The target is the UPF0102 protein Daro_0503, from bacteria.

Target sequence: MQVKANDTTTARGREAEDRAARHLERGGLRVVERNFRIRGGEIDLICRDGKGLVFVEVRQRSRSDFGGAGASITAGKRRRIVLAAQHYLLGKPDCDCRFDCVLIDGEQLEWIKHAFSADD

Starting binder sequence: DDEKFKRMLRRLKITAKPLIRYFEEEGNEEKVKELEEMKEEIEEYMKDKDPDSDENKEFIEKAREELMEYFDKYLVE

Computed backbone of the complex, before any changes:
């Protein structure tokens, strides 16, 4: 019965992703993939930083229970991102990679570089 | 050189770990066993210090293809 809520959430998610993508590109990255999905994992944005790859999680903050941006990505969510990233990397020549986060809180946008590592 | 070879092996091992975890959560013990054996084989190969071996290049390619096959068969779509 929450059809309006689903439509609003999807529209807000896409808007946040677009804002993140624009910010990352102004910062020198090139967005090469969006919403990369496999069973068990997903990545919001995949970007190039020169020859390296940057896997980006975009989060809209409605913070009530979580600390800073890094602490707000649960271990389970990190595992899902890492699984998808490892699949993506297998199809590419060996290159450096990192995991970033873009946190959006109303009009504020924070780009957190190296938000977590694959080993976490 | 030797550093590049070790980095490639480490990346393959890092790829195997999340796959093992995925199949553990799925209850697929057959795939877990297969991937644990592959991970152990990679770890044993990392002890080999012949940096220019054609065998090393073949091993890396075989391991990469096998890992990709797990993704393609079980996790794509």
């Amino acid at each position: 019965m929450q059809v309006k809520a689903n439509d609003t959430t999807t529209a807000r998610g896409r808007e946040a992703e677009d804002r993140a993508a624009r910010h990352l590109e102004r910062g020198g990255l090139r967005v090469v993939e969006r919403n990369f999905r496999i069973r068990g994992g997903e990545i919001d944005l995949i970007c190039r930083d020169g020859k390296g790859l940057v896997f980006v999680e975009v989060r809209q903050r409605s913070r009530s229970d979580f600390g800073g941006a890094g602490a707000s990505i649960t271990a389970g969510k990190r595992r899902r991102i890492v699984l998808a990233a490892q699949h993506y990397l297998l199809g590419k020549p060996d290159c450096d990679c990192r995991f970033d986060c873009v946190l959006i809180d109303g009009e504020q946008l924070e780009w957190i570089k190296h938000a977590f590592s694959a080993d976490d | 050189d030797d550093e590049k070879f070790k980095r490639m092996l480490r990346r393959l091992k890092i790829t195997a770990k999340p796959l093992i975890r995925y199949f553990e959560e799925e209850g697929n013990e057959e795939k877990v066993k297969e991937l644990e054996e592959m991970k152990e084989e990679i770890e044993e190969y990392m002890k080999d210090k012949d940096p220019d071996s054609d065998e090393n290049k073949e091993f890396i390619e075989k391991a990469r293809e096998e890992l990709m096959e797990y993704f393609d068969k079980y996790l794509v779509e």

All structures and binding effects described here are computed, and however plausible they seem, none has been measured.

## Round 1: Tyr74Arg

Tyr74, in the binder's third helix, only grazes the target's Arg39. Mutating it to arginine is predicted to diminish binding, so the starting design remains the template, the best design so far and the basis for the next mutation. The variant has no reliably modelled position on the target. One possible reason is that it brings a positive charge near a target residue that is already positive.

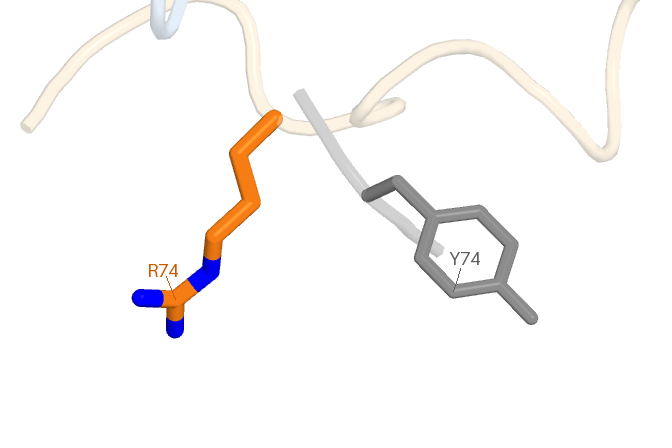
Tyr74Arg overlaid on the template's pose, with the old side chain in gray and the new in orange; target residues, blue in these close-ups, are too distant to be drawn here. Throughout, dashed lines are the polar contacts of just the one model drawn; only those that persist from model to model count as bonds in the text.

## Round 2: Arg64Leu

Arg64, also in the third helix, donates a hydrogen bond to the backbone of the target's Leu90. The leucine variant underperforms in silico, and its placement on the target is uncertain. Leucine's side chain cannot donate a hydrogen bond and has a shorter reach, either of which may matter.

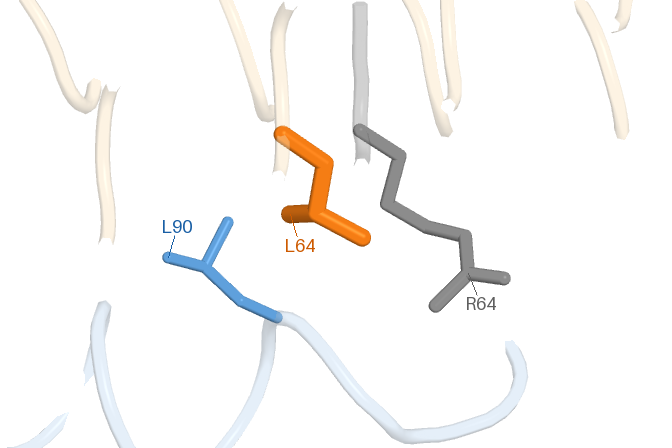
Arg64Leu, shown with the target's Leu90.

## Round 3: Leu19Val

In the binder's first helix, Leu19 makes marginal contact with the target's Leu83. Leu19Val is predicted to destabilize the complex, and no dependable binding geometry emerges. Valine is shorter and branches at its beta carbon, a shape that helices tolerate less well, so it may disturb packing within the binder as well as against the target.

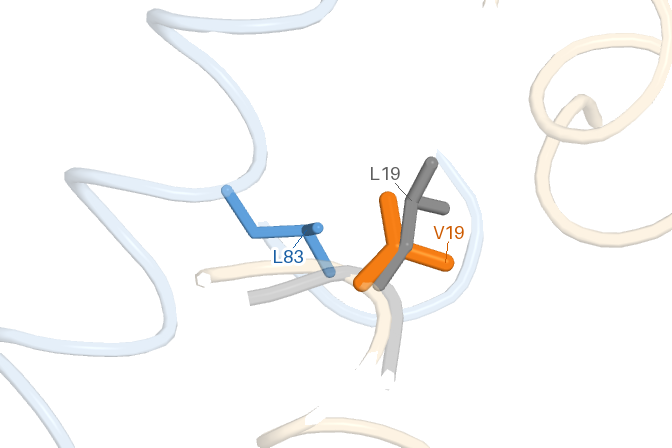
Leu19Val beside Leu83 of the target.

## Round 4: Arg64Ser

Serine now replaces the binder's Arg64, the hydrogen bond donor to the backbone of the target's Leu90. This mutation is predicted to diminish binding and leaves the docking unresolved. Serine is polar but very short. Since neither it nor leucine substitutes for arginine, the position probably needs length together with a polar tip.

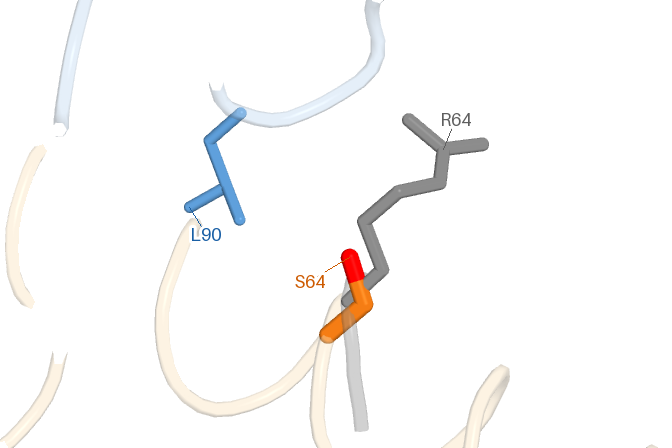
Arg64Ser and the target's Leu90.

## Round 5: Asp72Thr

Asp72 of the binder's third helix lies just within reach of the target's His87. With threonine in its place, the design underperforms in silico and cannot be docked with confidence. So faint a contact does little to explain the result, although losing a negative charge near an arginine-rich target surface could contribute.

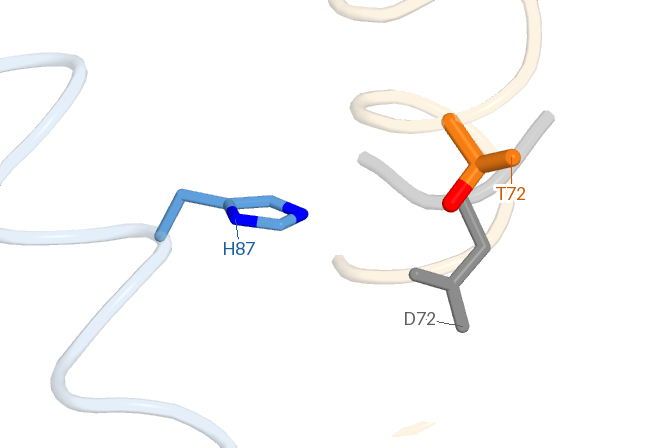
Asp72Thr near His87 of the target.

## Round 6: Leu19Phe

This mutation puts an aromatic ring in place of the binder's Leu19, which brushes the target's Leu83. The change is predicted to destabilize the complex, and the model does not settle on a trustworthy arrangement. Both a smaller and a larger hydrophobic residue fall short here, suggesting a space that fits leucine closely.

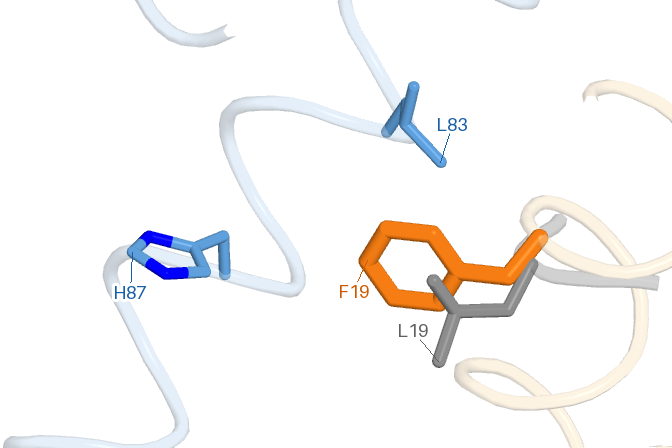
Leu19Phe with the target's Leu83 and His87.

## Round 7: Phe71Trp

Phe71, in the binder's third helix, rests against the target's Ile38, Leu83, Gln86, His87 and Leu90, a largely nonpolar patch formed by a strand and a helix. Tryptophan at this position is predicted to diminish binding. Its contacts cannot be assigned with any certainty, but the larger double ring may not fit a site that already surrounds phenylalanine.

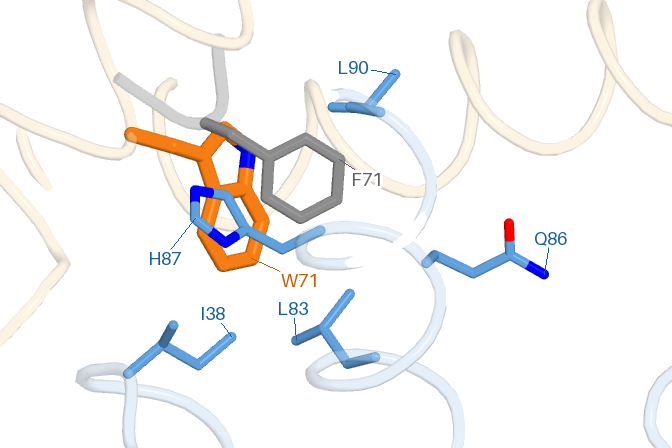
Phe71Trp among the target's Ile38, Leu83, Gln86, His87 and Leu90.

## Round 8: Met68Phe

One helical turn from Phe71, the binder's Met68 lies against the target's His87 and Leu90. Met68Phe underperforms in silico, with no clear binding mode. Methionine is slender and can bend around its neighbors, whereas a rigid ring may crowd this edge of the patch.

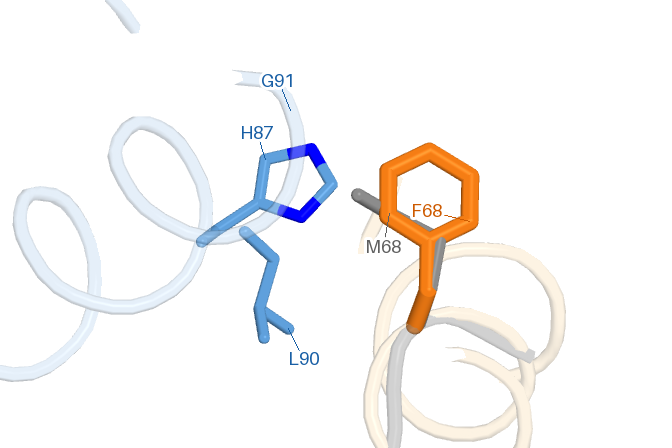
Met68Phe with the target's His87, Leu90 and Gly91.

## Round 9: Phe71Met

Methionine is tried at the binder's Phe71, whose ring contacts the target's Ile38, Leu83, Gln86, His87 and Leu90. The mutation is predicted to destabilize the complex, and the binder's orientation becomes uncertain. Methionine keeps the hydrophobic character but lacks a broad, flat face. Taken with the tryptophan result, this suggests that the site selects for both size and shape.

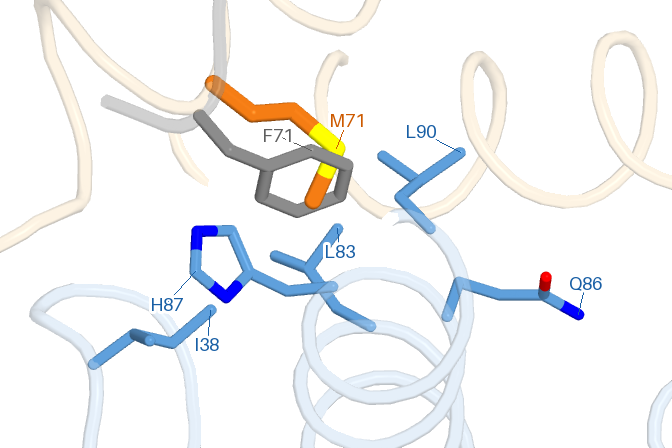
Phe71Met amid Ile38, Leu83, Gln86, His87 and Leu90 of the target.

## Round 10: Ile14Leu

Ile14, in the binder's first helix, has only glancing contacts with the target's Gln86, Ala118 and Asp119. Ile14Leu is predicted to boost binding, and the variant becomes the template.

Leu14 packs against Ala118 and Asp119 in the target's C-terminal tail, and the binder's Leu19 now sits firmly on the target's Leu83. The two isomers differ in where they branch. Moving the branch away from the backbone probably suits the helix and places more nonpolar surface within reach of the tail.

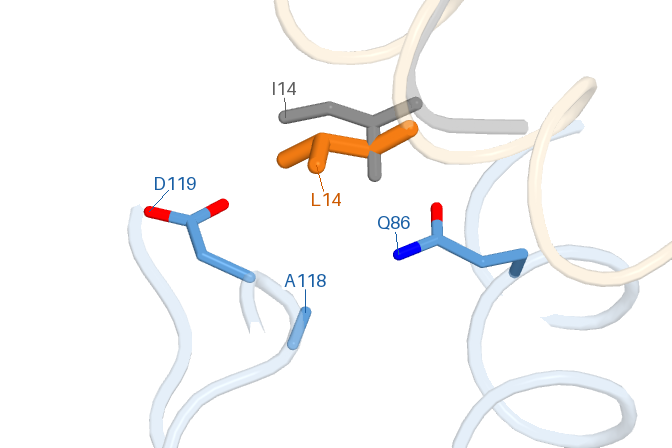
Ile14Leu with the target's Gln86, Ala118 and Asp119.

## Round 11: Tyr22Asn

In the new template, Tyr22 of the binder's first helix spans the target's Gly40 and Leu83. The asparagine variant underperforms in silico and is set aside. Asn22 still touches Leu83 but loses Gly40, while the binder's Tyr74 gains a backbone hydrogen bond to the target's Arg39. That bond apparently cannot make up for a ring large enough to bridge the target's loop and helix.

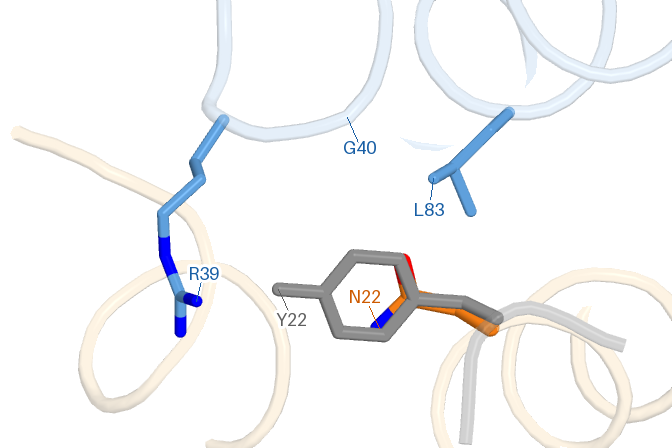
Tyr22Asn next to the target's Arg39, Gly40 and Leu83.

## Round 12: Thr15Gln

The binder's Thr15, in the first helix, hydrogen bonds to the target's Gln86 and packs against both that residue and Leu90. Thr15Gln is predicted to diminish binding sharply, and no credible docked structure results. Glutamine can also form hydrogen bonds, but its polar group sits farther from the backbone. Where two helices approach closely, the extra length probably cannot be accommodated.

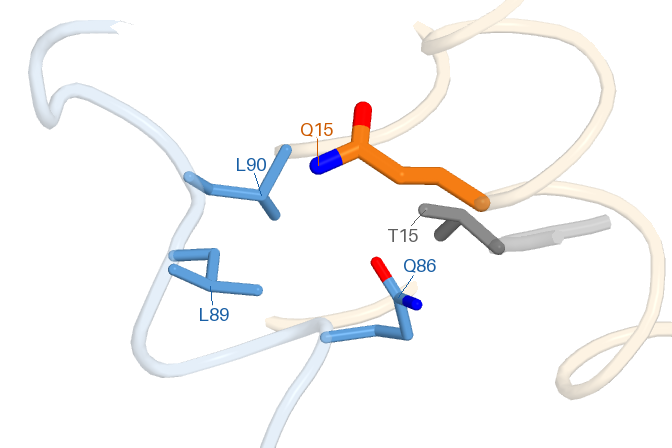
Thr15Gln facing the target's Gln86, Leu89 and Leu90.

## Round 13: Leu75Asp

Near the end of the binder's third helix, Leu75 packs against the target's Ile38 and Leu83, and its backbone hydrogen bonds to that of the target's Arg39. Aspartate here is predicted to destabilize the complex severely, leaving the binder without a well-defined position. The likely cost is twofold: hydrophobic packing is lost, and a charge that prefers water is pressed against nonpolar side chains. The nearby arginine does not appear to compensate.

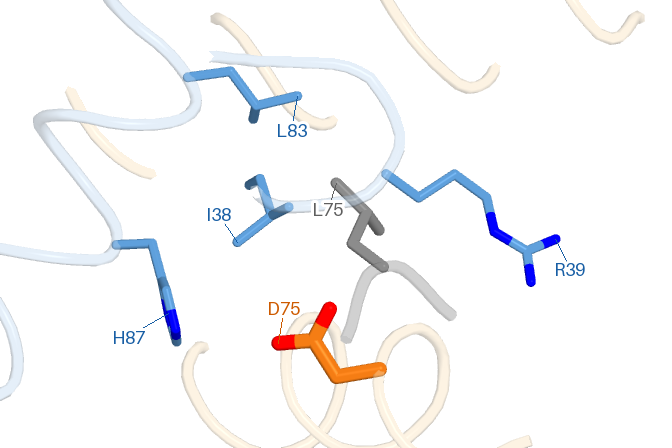
Leu75Asp overlaid on the template's pose, with the target's Ile38, Arg39, Leu83 and His87.

## Round 14: Pro18Ala

Pro18 sits within the binder's first helix, against the target's Val82 and Leu83. The alanine variant outperforms the template in silico by a wide margin and replaces it, carrying Leu14 along.

Ala18 retains only the contact with Leu83, so added packing does not explain the gain. The backbone is a likelier cause. Proline lacks the amide hydrogen needed for a helical hydrogen bond and tends to kink a helix, whereas alanine strongly favors one. A more regular helix may present the neighboring interface residues better.

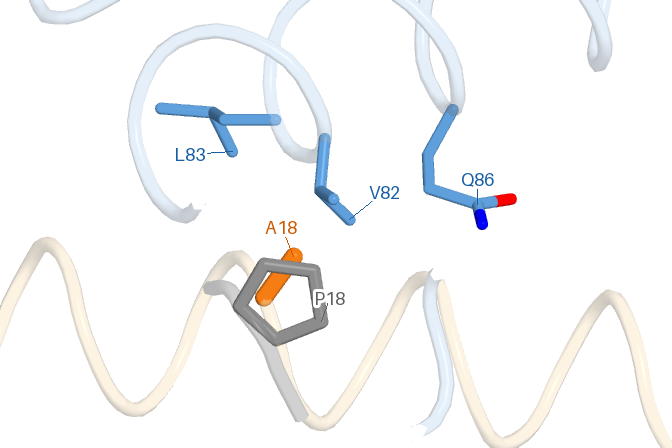
Pro18Ala with the target's Val82, Leu83 and Gln86.

## Round 15: Lys13Arg

Lys13, in the binder's first helix, has no lasting contact with the target. Exchanging it for arginine leaves predicted binding essentially unchanged, and the template keeps lysine. Arg13 finds no consistent partner either, as might be expected of a swap that preserves charge away from the interface.

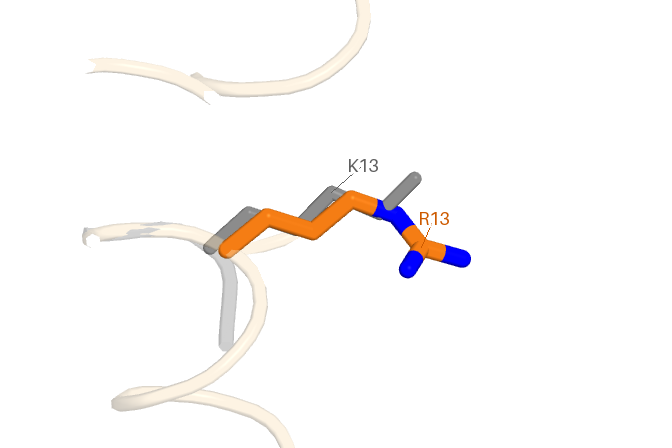
Lys13Arg, with no target residue near enough to be drawn.

## Round 16: Met68Gln

Glutamine takes the place of the binder's Met68, which contacts the target's His87 and Leu90. Met68Gln is predicted to stabilize the complex and joins Leu14 and Ala18 in the template.

Gln68 keeps Leu90 but releases His87, and contacts shift along the binder's first helix. Arg7 gains packing against the target's Asp94. Arg11 gives up its salt bridge to Asp94 and its hydrogen bond to the target's Cys95 backbone, bonding instead to the backbone of the target's Leu89 and Lys92. The binder's Thr15 no longer packs against Leu90.

Unlike phenylalanine, glutamine preserves methionine's slim, flexible shape, and its polar end may better suit a partly exposed position. The benefit could also come from the rearrangement, and the contacts do not distinguish these explanations.

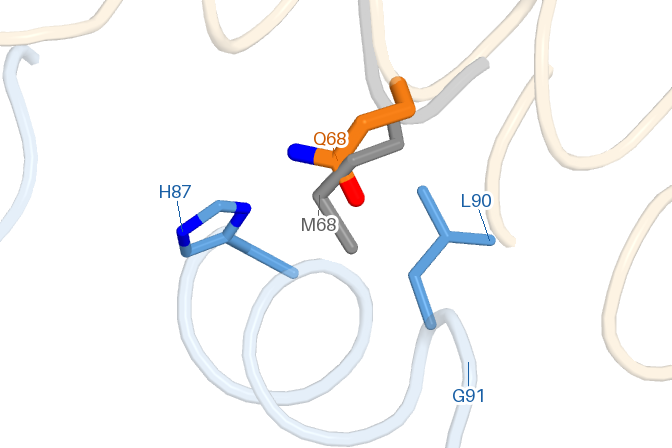
Met68Gln beside the target's His87, Leu90 and Gly91.

## Round 17: Lys4Tyr

Near the start of the binder's first helix, Lys4 leans on the target's Asp94. Lys4Tyr performs about as well as the template in silico and is not adopted. Tyr4 packs against the same aspartate, which suggests that a positive charge is not essential at this position.

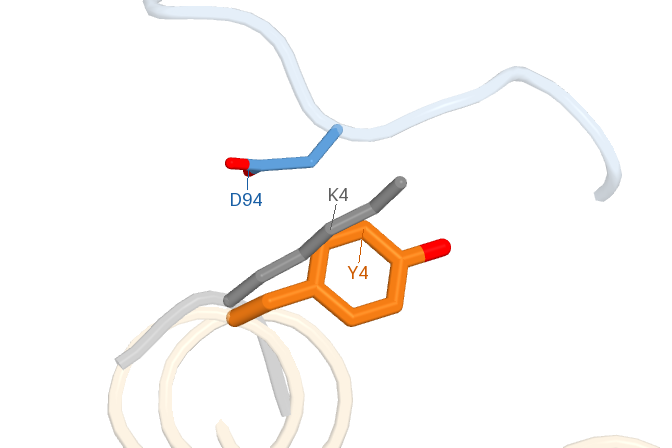
Lys4Tyr and the target's Asp94.

## Round 18: Lys4Phe

The binder's Lys4, still resting on the target's Asp94, is changed to phenylalanine. This variant underperforms in silico, so lysine stays. Phe4 also contacts Asp94, but the binder's Arg7 loses its packing there, and its Arg11 loses hydrogen bonds to the backbone of the target's Leu89 and Pro93. Lysine and tyrosine both end in polar groups, so a wholly nonpolar ring may be the poorer neighbor for this charged loop.

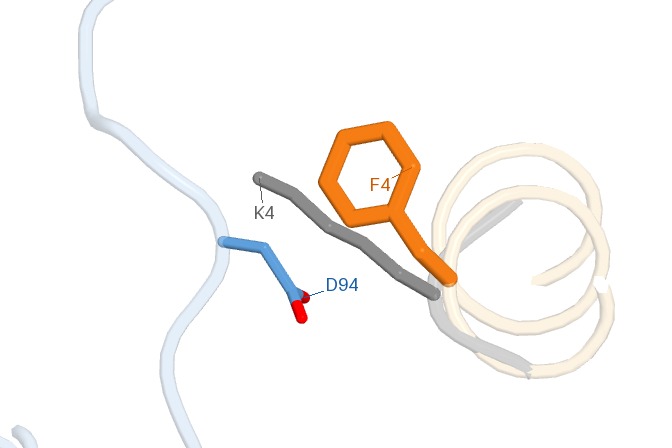
Lys4Phe and the target's Asp94.

## What the predictions favor

The best design is the template from round 16, which combines Ile14Leu, Pro18Ala and Met68Gln. It far outperforms the starting design in silico, and its interface is modelled with confidence.

Final binder sequence: DDEKFKRMLRRLKLTAKALIRYFEEEGNEEKVKELEEMKEEIEEYMKDKDPDSDENKEFIEKAREELQEYFDKYLVE

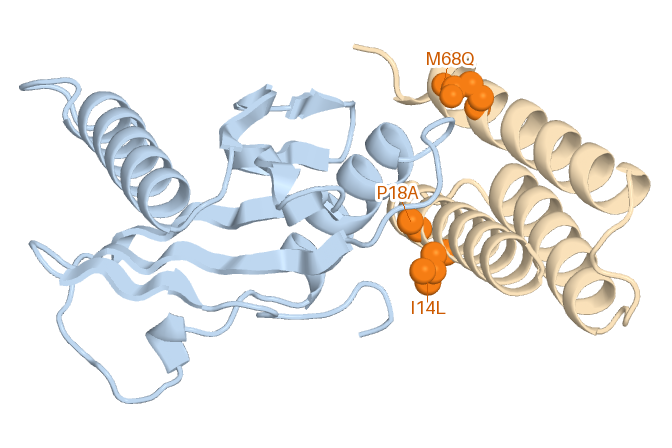
The final complex, with the target in pale blue, the binder in pale orange and the side chains that differ from the start as orange spheres.

The predictions favor a closely fitted hydrophobic center over the target's Ile38, Leu83, His87 and Leu90. On the binder, this calls for phenylalanine at 71, leucine at 19 and 75, and a large ring such as Tyr22 reaching the target's Arg39 and Gly40. The first helix does best with alanine at 18, a compact hydrogen bonding residue such as Thr15 opposite the target's Gln86, and Leu14 against the target's tail.

At the rim, the modelled complex relies on long, polar side chains. The binder's Arg64 and Gln68 lie against the target's Leu90, its Arg11 bonds to the backbone of the loop that follows, and position 4 does better with a polar tip. The binder's Arg7, Glu25 and Glu77 form salt bridges with the target's Asp94, Arg79 and Arg37, respectively, although no round tests these pairs.

The changes to avoid, by these predictions, are above all a charge at binder position 75, a longer side chain at 15 and proline at 18. Resizing residues 19 or 71, shortening 22 or 64, placing phenylalanine at 4 or 68, and introducing Thr72 or Arg74 are also disfavored.